Refining a nanobody against archaeal ferredoxin:thioredoxin reductase

The target, an archaeal ferredoxin:thioredoxin reductase or one domain of it: MEEGKNFNENEVLKTFEDFTKSKDFTLNTDKERIELIVQGVLEHEEQYGLKYCPCRMTSGNFDEDLSLICPCNFKIQNNWKEIGECWCSLFIKRKE

The starting nanobody: EVQLVESGGGLVQAGGSLRLSCVASGIFLRYAYMAWYRQPPGNERDWVATIDHRSIRYADSVKGRFTVSRDNAKNTLYLQMNSLEPEDTATYYCWDRFDNIWGQGTLVTVSS

Computed backbone of the complex, before any changes:
Amino acid sequence: MEEGKNFNENEVLKTFEDFTKSKDFTLNTDKERIELIVQGVLEHEEQYGLKYCPCRMTSGNFDEDLSLICPCNFKIQNNWKEIGECWCSLFIKRKE
Amino acid sequence: EVQLVESGGGLVQAGGSLRLSCVASGIFLRYAYMAWYRQPPGNERDWVATIDHRSIRYADSVKGRFTVSRDNAKNTLYLQMNSLEPEDTATYYCWDRFDNIWGQGTLVTVSS
Repeated sequence: MEEGKNFNENEVLKTFEDFTKSKDFTLNTDKERIELIVQGVLEHEEQYGLKYCPCRMTSGNFDEDLSLICPCNFKIQNNWKEIGECWCSLFIKRKE
Repeated sequence: EVQLVESGGGLVQAGGSLRLSCVASGIFLRYAYMAWYRQPPGNERDWVATIDHRSIRYADSVKGRFTVSRDNAKNTLYLQMNSLEPEDTATYYCWDRFDNIWGQGTLVTVSS
């Protein structure tokens, strides 16, 4: 049996870090927030089968819930437009 | 769809207690940044307390008398109000920072 919890969390974190490369957004600097969201994504994957956003309840309809897979299309969210953060405050707009 | 519904308001004598509830749907409160605000009659909305993943913080006027808690299984945020004063009379609202969503409010009237 692997030390799967820490390994899986590190793999997800690495993926999120890579996702922000060369983009106008980055990960939040609040490490406790990042850890909470990474854990939530993995708990949702274990419970529901996909890495659903922990900040939204799934509807139970597979096609509708595809939009909740993290990373989501957060740039179209009102939260992104208004304060420069995704719903989970995982990704934040780079200051320029 | 994100919704917040407050309840538990009413008429209470000074020195008494009330517990307010805010039931959330569409989000999981475990991950939320939530606050309680209140609006006294004829006045602006005042901050009461905040709860997020790091801490719970209170306005000085309520510190020691009010306690915020949440029940993640029921997806409900609570405001326990003790030693109530007439100045606590207000409509109380819960607020979801990340979605900028307010509940409809619940009225608390404290009589002397």

Residues are numbered sequentially along each chain, without an antibody scheme. All structures and binding outcomes here are computed predictions, and none has been measured.

The site combines helical target residues, including R33, L36, E43 and H44, with loops spanning P54 to M57 and E85 to S89. The nanobody's CDR1 lies against the first of these loops and the helices beside it. CDR2 meets the target's acidic D30 and E32, while CDR3 reaches its R56, N79, E85 and S89. Each mutant is made from, and compared with, the best design so far, called the baseline.

1. What happens when Y31F/R54L/R97I/F98Y changes all three binding loops at once? The mutant ranks lower and is set aside. In the baseline, binder R54 forms salt bridges with target D30 and E32, and binder R97 with target E85. Hydrophobic replacements cannot pair with those charges, which may contribute, but the mutant has no reliable pose and no single mutation can be blamed.

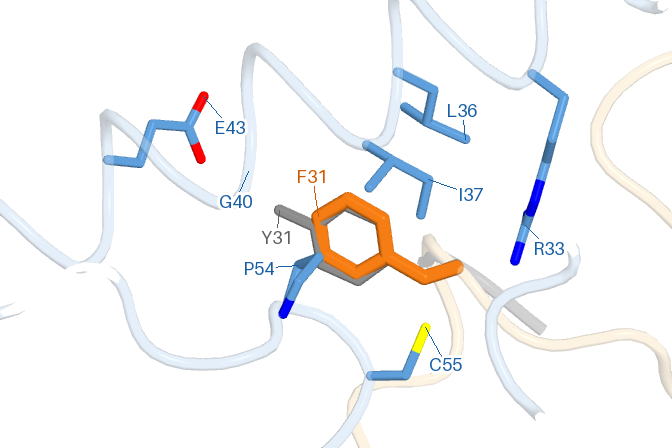
Y31F is shown near target R33, L36 and P54, with the old side chain gray, the new one orange and target residues blue. In every panel, a dashed line is a polar contact in that particular model; a bond that most other predictions lack is treated as absent in the text.

2. Does R97K, an exchange of positive side chains in CDR3, make a difference? The ranking is about the same, and R97 stays. The arginine's salt bridge to target E85 disappears, and lysine finds no lasting partner, suggesting that this bridge contributes little in the starting design.

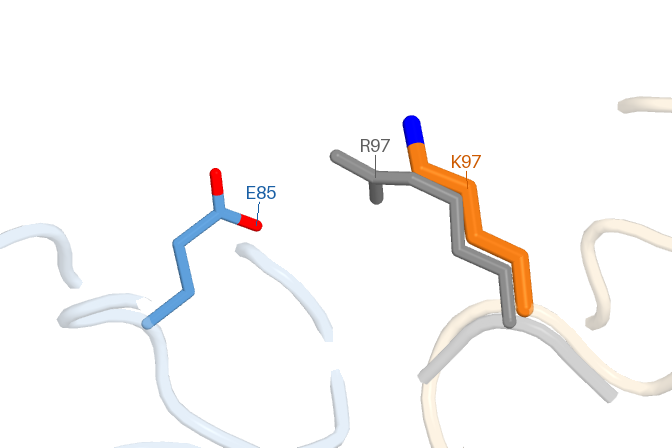
R97K is shown with target E85.

3. How does F28Y/Y31T/S55G/R57E, spread over CDR1 and CDR2, fare? It gives a predicted gain and becomes the baseline. Binder Y28 keeps phenylalanine's contacts with target H44, R56 and M57, adds P54 and C55, and forms a hydrogen bond between its backbone and that of C55. The smaller T31 retains the backbone bond to target R33 and adds a hydrogen bond to the backbone of target P54. Elsewhere, binder F98 loses touch with target R33. Binder positions 55 and 57 make no stable contact before or after, so a closer CDR1 fit is the likelier explanation, though the mutations are not separated.

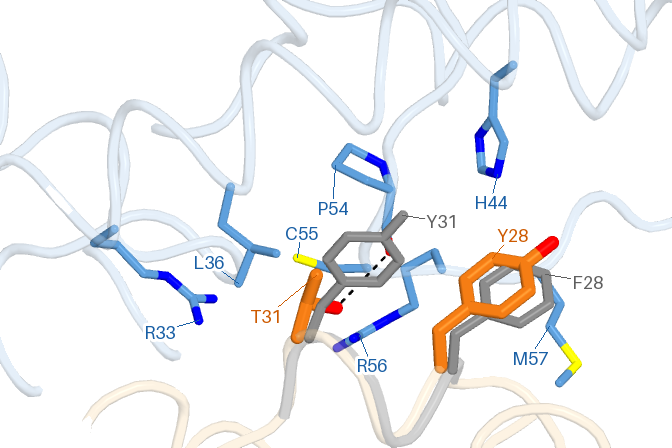
F28Y and Y31T appear among target R33, L36, H44 and P54 to M57.

4. What does G26R, putting a long charged side chain into CDR1, do? It leaves the ranking essentially level, so glycine remains. Either residue bonds through its main chain to the main chain of target M57, an interaction that needs no side chain. Binder F98 picks up contacts with target R33 and N79, without evident benefit.

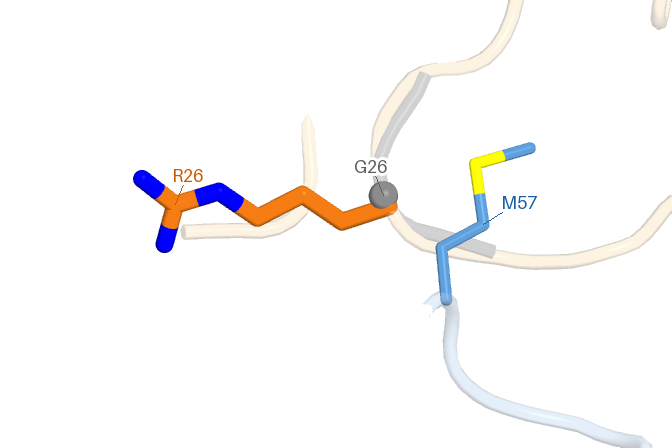
G26R is drawn beside target M57.

5. What if Y33G/D99G strips a side chain from each of CDR1 and CDR3? The mutant ranks higher, and both glycines carry forward. Binder position 33 has no steady partner in either form. G99 gives up aspartate's salt bridge to target R56 and only grazes N79 and W87, but binder V2 and I27 now settle against target W87, and F98 against target R33. Better packing around the tryptophan may outweigh the lost charge pair, although neither mutation is tested alone here.

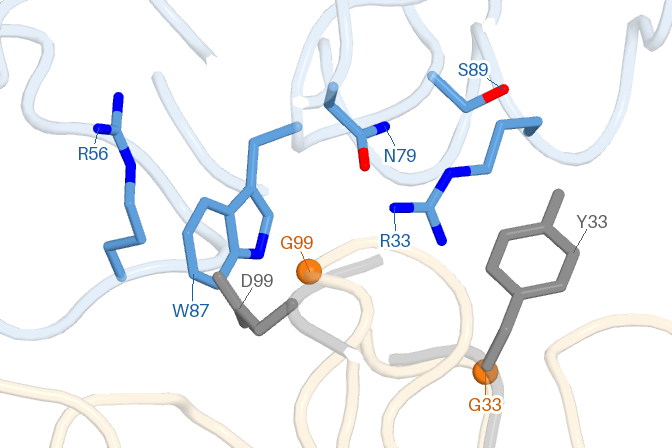
D99G and Y33G are shown with target R33, R56, N79, W87 and S89.

6. Where does G26V/R30Q/T31V/I101L land? It brings a large predicted loss and is dropped. Glutamine cannot reproduce binder R30's salt bridge to target E43, and valine lacks the hydroxyl with which T31 bonds to the backbone of target P54. Binder G26 normally bonds to target M57, while I101 only brushes W87. The missing polar groups are plausible causes, but the mutant cannot be placed confidently enough to tell.

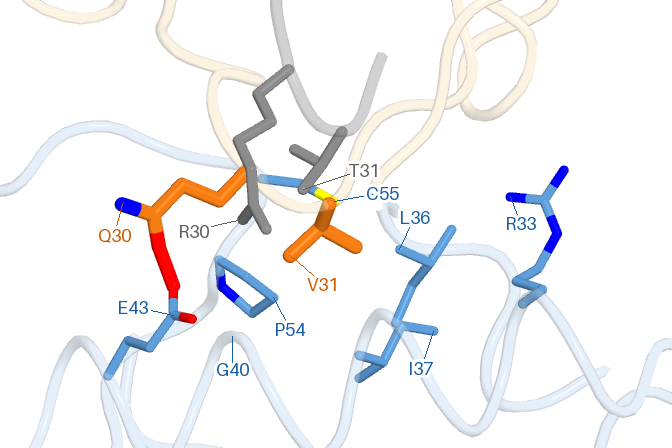
T31V and R30Q appear near target R33, L36, E43 and P54.

7. How does a branched side chain compare with a ring in the CDR3 mutation F98I? It ranks higher, making I98 part of the baseline. Phenylalanine rests against target R33, W87 and S89, with a backbone hydrogen bond to N79. Isoleucine instead nestles against target N79, E85 and W87, and binder R97 regains its salt bridge to E85. The more compact hydrophobic group seems better suited to the surface beside the tryptophan.

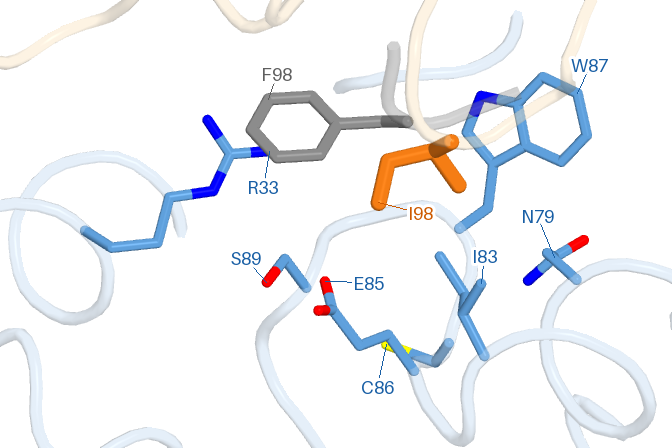
F98I is shown among target R33, N79, E85, W87 and S89.

8. What follows from placing proline in CDR1 with I27P? A large predicted loss follows, and I27 stays. Isoleucine lies against target W87, whereas the mutant has no dependable pose. Proline has less reach and restricts the backbone, so it could both remove that packing and disturb the neighboring backbone bonds of binder G26 and Y28.

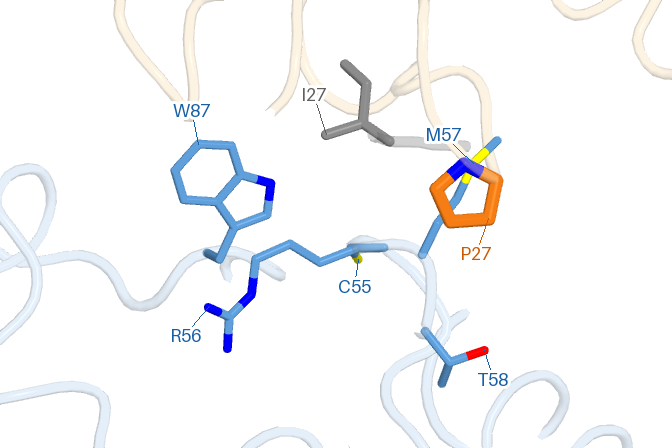
I27P is laid onto the earlier design's pose, near target C55 to T58 and W87.

9. What comes of combining G26R/Y28S/D96S/I98L? The mutant ranks far lower and is not kept. The nanobody adopts a different pose, in which R26 pairs with target E32 instead of bonding to M57. S28 exchanges tyrosine's broad contacts for a backbone bond to target R33, and S96 loses aspartate's light touch on target W87. L98 moves over to target R33, L36, I37, P54 and C55. Since G26R alone is neutral on an earlier baseline, losing the Y28 ring is a more plausible cause, though an unproven one.

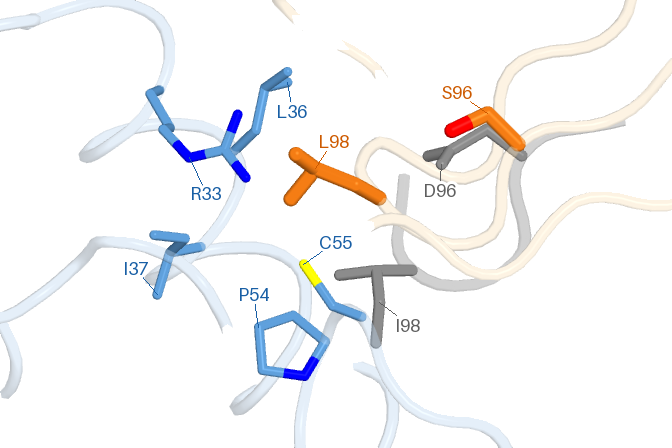
I98L and D96S are shown with target R33, L36, I37, P54 and C55, with the old binder laid onto the new pose.

10. Does removing one carbon with I98V matter? The prediction hardly moves, and the baseline keeps isoleucine. Valine still touches target N79 and W87 but no longer E85, while binder R97 gains a hydrogen bond to target S89. Either of these branched side chains appears able to supply the useful packing.

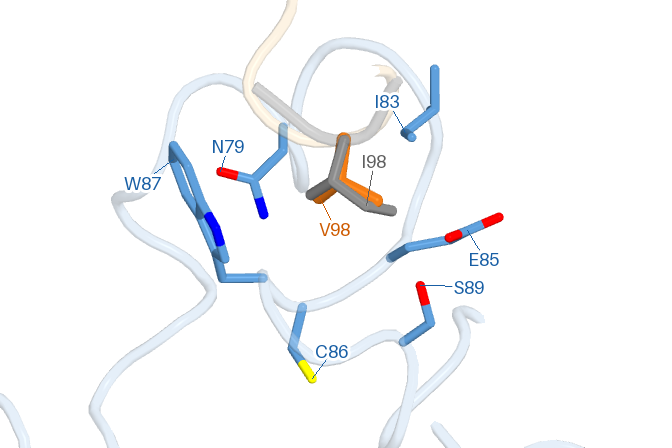
I98V is drawn with target N79, E85, W87 and S89.

11. What is the effect of G26D/R30H/D96S/R97N, which rearranges charges in CDR1 and CDR3? The predicted loss is large, so the baseline stands. The mutations remove the arginines that pair with target E43 and E85, and put an acid at the position that bonds to target M57. A poorer charge match is possible, but without a trustworthy pose the contacts cannot settle it.

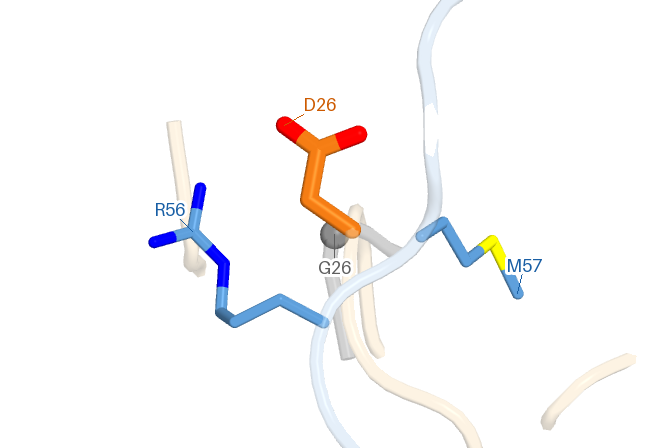
G26D appears beside target R56 and M57.

12. Suppose G99L adds a hydrophobic side chain to CDR3: what then? The mutant ranks lower, and G99 is retained. Leucine packs against target W87, which glycine only skims, and binder N75 gains contact with target M57. These additions do not explain the loss. Perhaps the loop benefits from glycine's small size or backbone freedom.

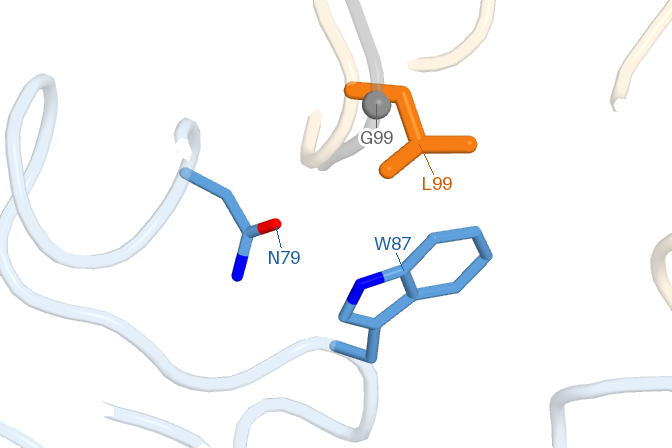
G99L is shown with target N79 and W87.

13. How does CDR1 respond to an aromatic ring in I27Y? The design ranks far lower, leaving isoleucine in place. Tyrosine still meets target W87, but binder T31 stops packing against target P54. The bulkier residue may shift the loop, so keeping the same partner need not mean keeping the same fit.

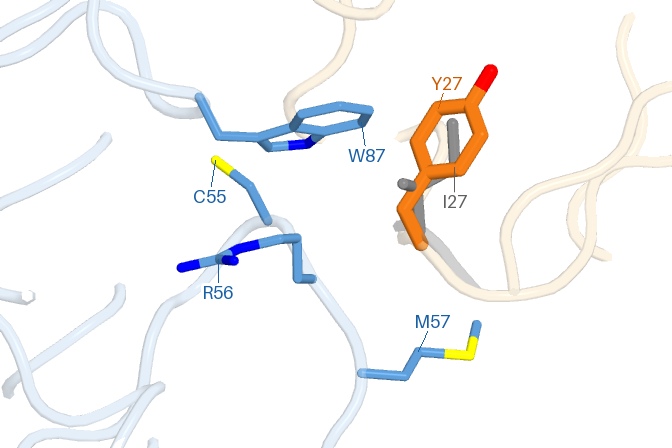
I27Y is drawn near target C55, R56, M57 and W87.

14. What happens when G33Y restores the original tyrosine in CDR1? The result is a predicted gain, and Y33 joins the baseline. Where glycine has no stable contact, tyrosine hydrogen-bonds to target R33 and lies against both R33 and S89. Binder H53 gives up packing against target D30, and I98 against E85. The same tyrosine has no steady partner in the starting design, where binder F98 occupies this patch, so F98I may have made room for it.

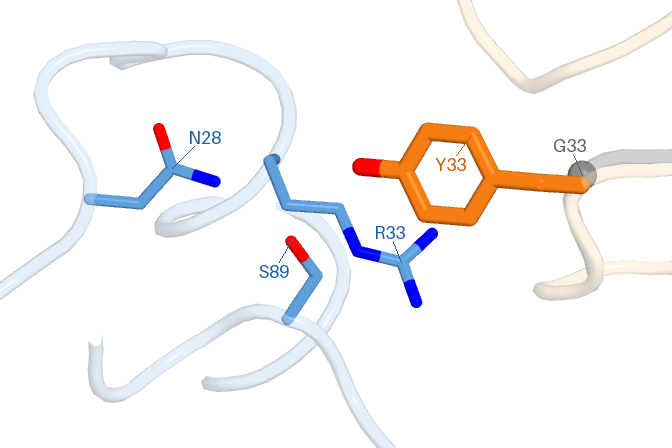
G33Y is shown with target N28, R33 and S89.

15. And what does tyrosine do in CDR3, as I98Y? It produces a large predicted loss, so I98 remains. Isoleucine touches target N79 and W87, while Y98 spreads across R33, W87 and S89 and makes a backbone bond to N79, much as F98 does. Binder Y33 loses its hydrogen bond and its packing, which suggests that the two rings compete for one surface.

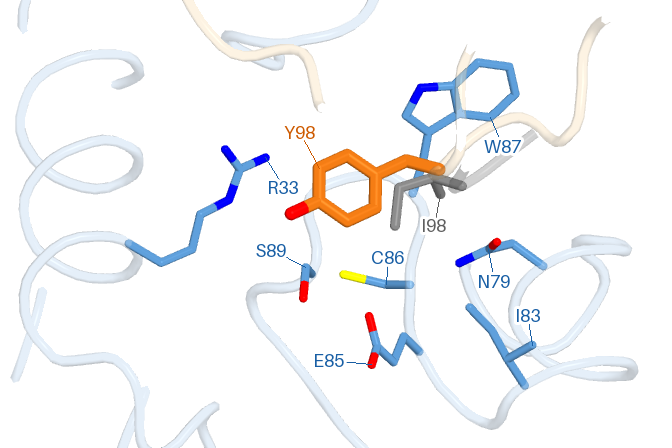
I98Y appears among target R33, N79, W87 and S89.

16. What about a small polar residue in CDR1, with I27S? This mutant ranks far lower and is discarded. No convincing pose emerges, but serine would offer little of the hydrophobic surface that isoleucine presents to target W87. Together with the proline and tyrosine results, this points to a need for both nonpolar character and a particular shape.

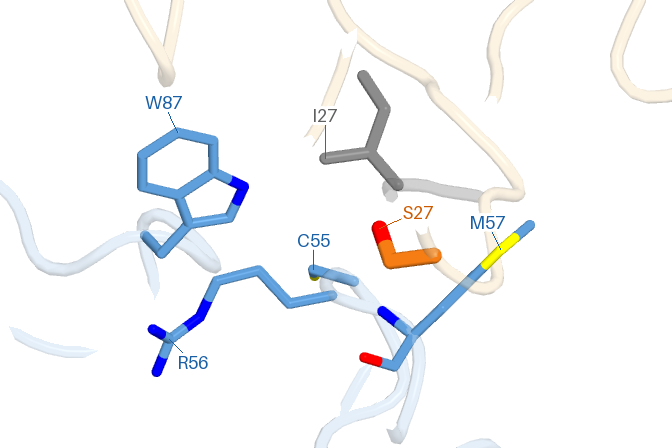
I27S is laid onto the earlier design's pose, beside target C55, R56, M57 and W87.

17. How do the two large rings of T31W/G99Y fare? They bring a large predicted loss, and neither is adopted. Tryptophan removes the T31 hydroxyl that bonds to target P54, while tyrosine adds bulk near target W87, where leucine already ranks below glycine. Crowding is plausible, although the starting design does accommodate tyrosine at binder position 31. With the pose uncertain, the cause stays open.

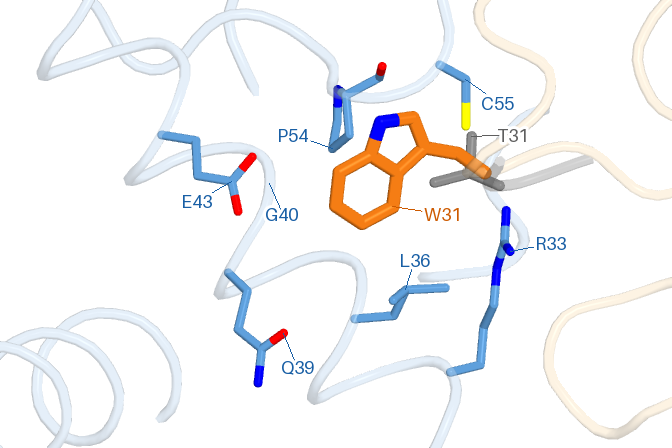
T31W is shown near target R33, L36, E43 and P54.

The best design overall is the mutant from step 14: EVQLVESGGGLVQAGGSLRLSCVASGIYLRTAYMAWYRQPPGNERDWVATIDHRGIEYADSVKGRFTVSRDNAKNTLYLQMNSLEPEDTATYYCWDRIGNIWGQGTLVTVSS

It carries F28Y/Y31T/S55G/R57E/F98I/D99G, ranks far higher than the start and has a confidently predicted interface.

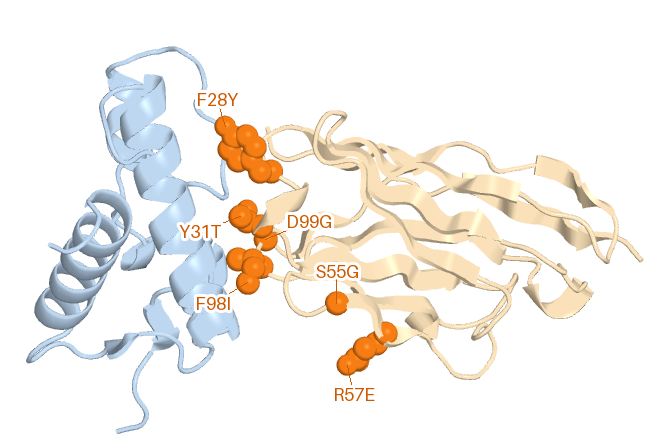
The final complex shows the target in pale blue and the binder in pale orange, with side chains that differ from the start as orange spheres.

So what does this target want from a binder? The predictions favor a CDR1 fitted closely to target P54 through M57. Binder G26 and Y28 supply backbone hydrogen bonds, the Y28 ring covers that loop and target H44, and the small T31 offers a hydroxyl to the backbone of P54. Around the edge, binder R30, R54 and R97 pair with target E43, D30 and E85, and H53 hydrogen-bonds to D30. The value of each charge pair is less certain, and the one at position 97 is dispensable in the starting design.

Target W87 is the favored hydrophobic anchor, met by binder V2, isoleucine at position 27, and isoleucine or valine at 98, with glycine preferred at 99. A compact residue at 98 appears to leave target R33 and S89 free for binder Y33. The predictions argue against proline, serine or tyrosine at 27, an aromatic ring at 98, bulk at 99, and combinations that strip away the Y28 ring or several polar contacts at once.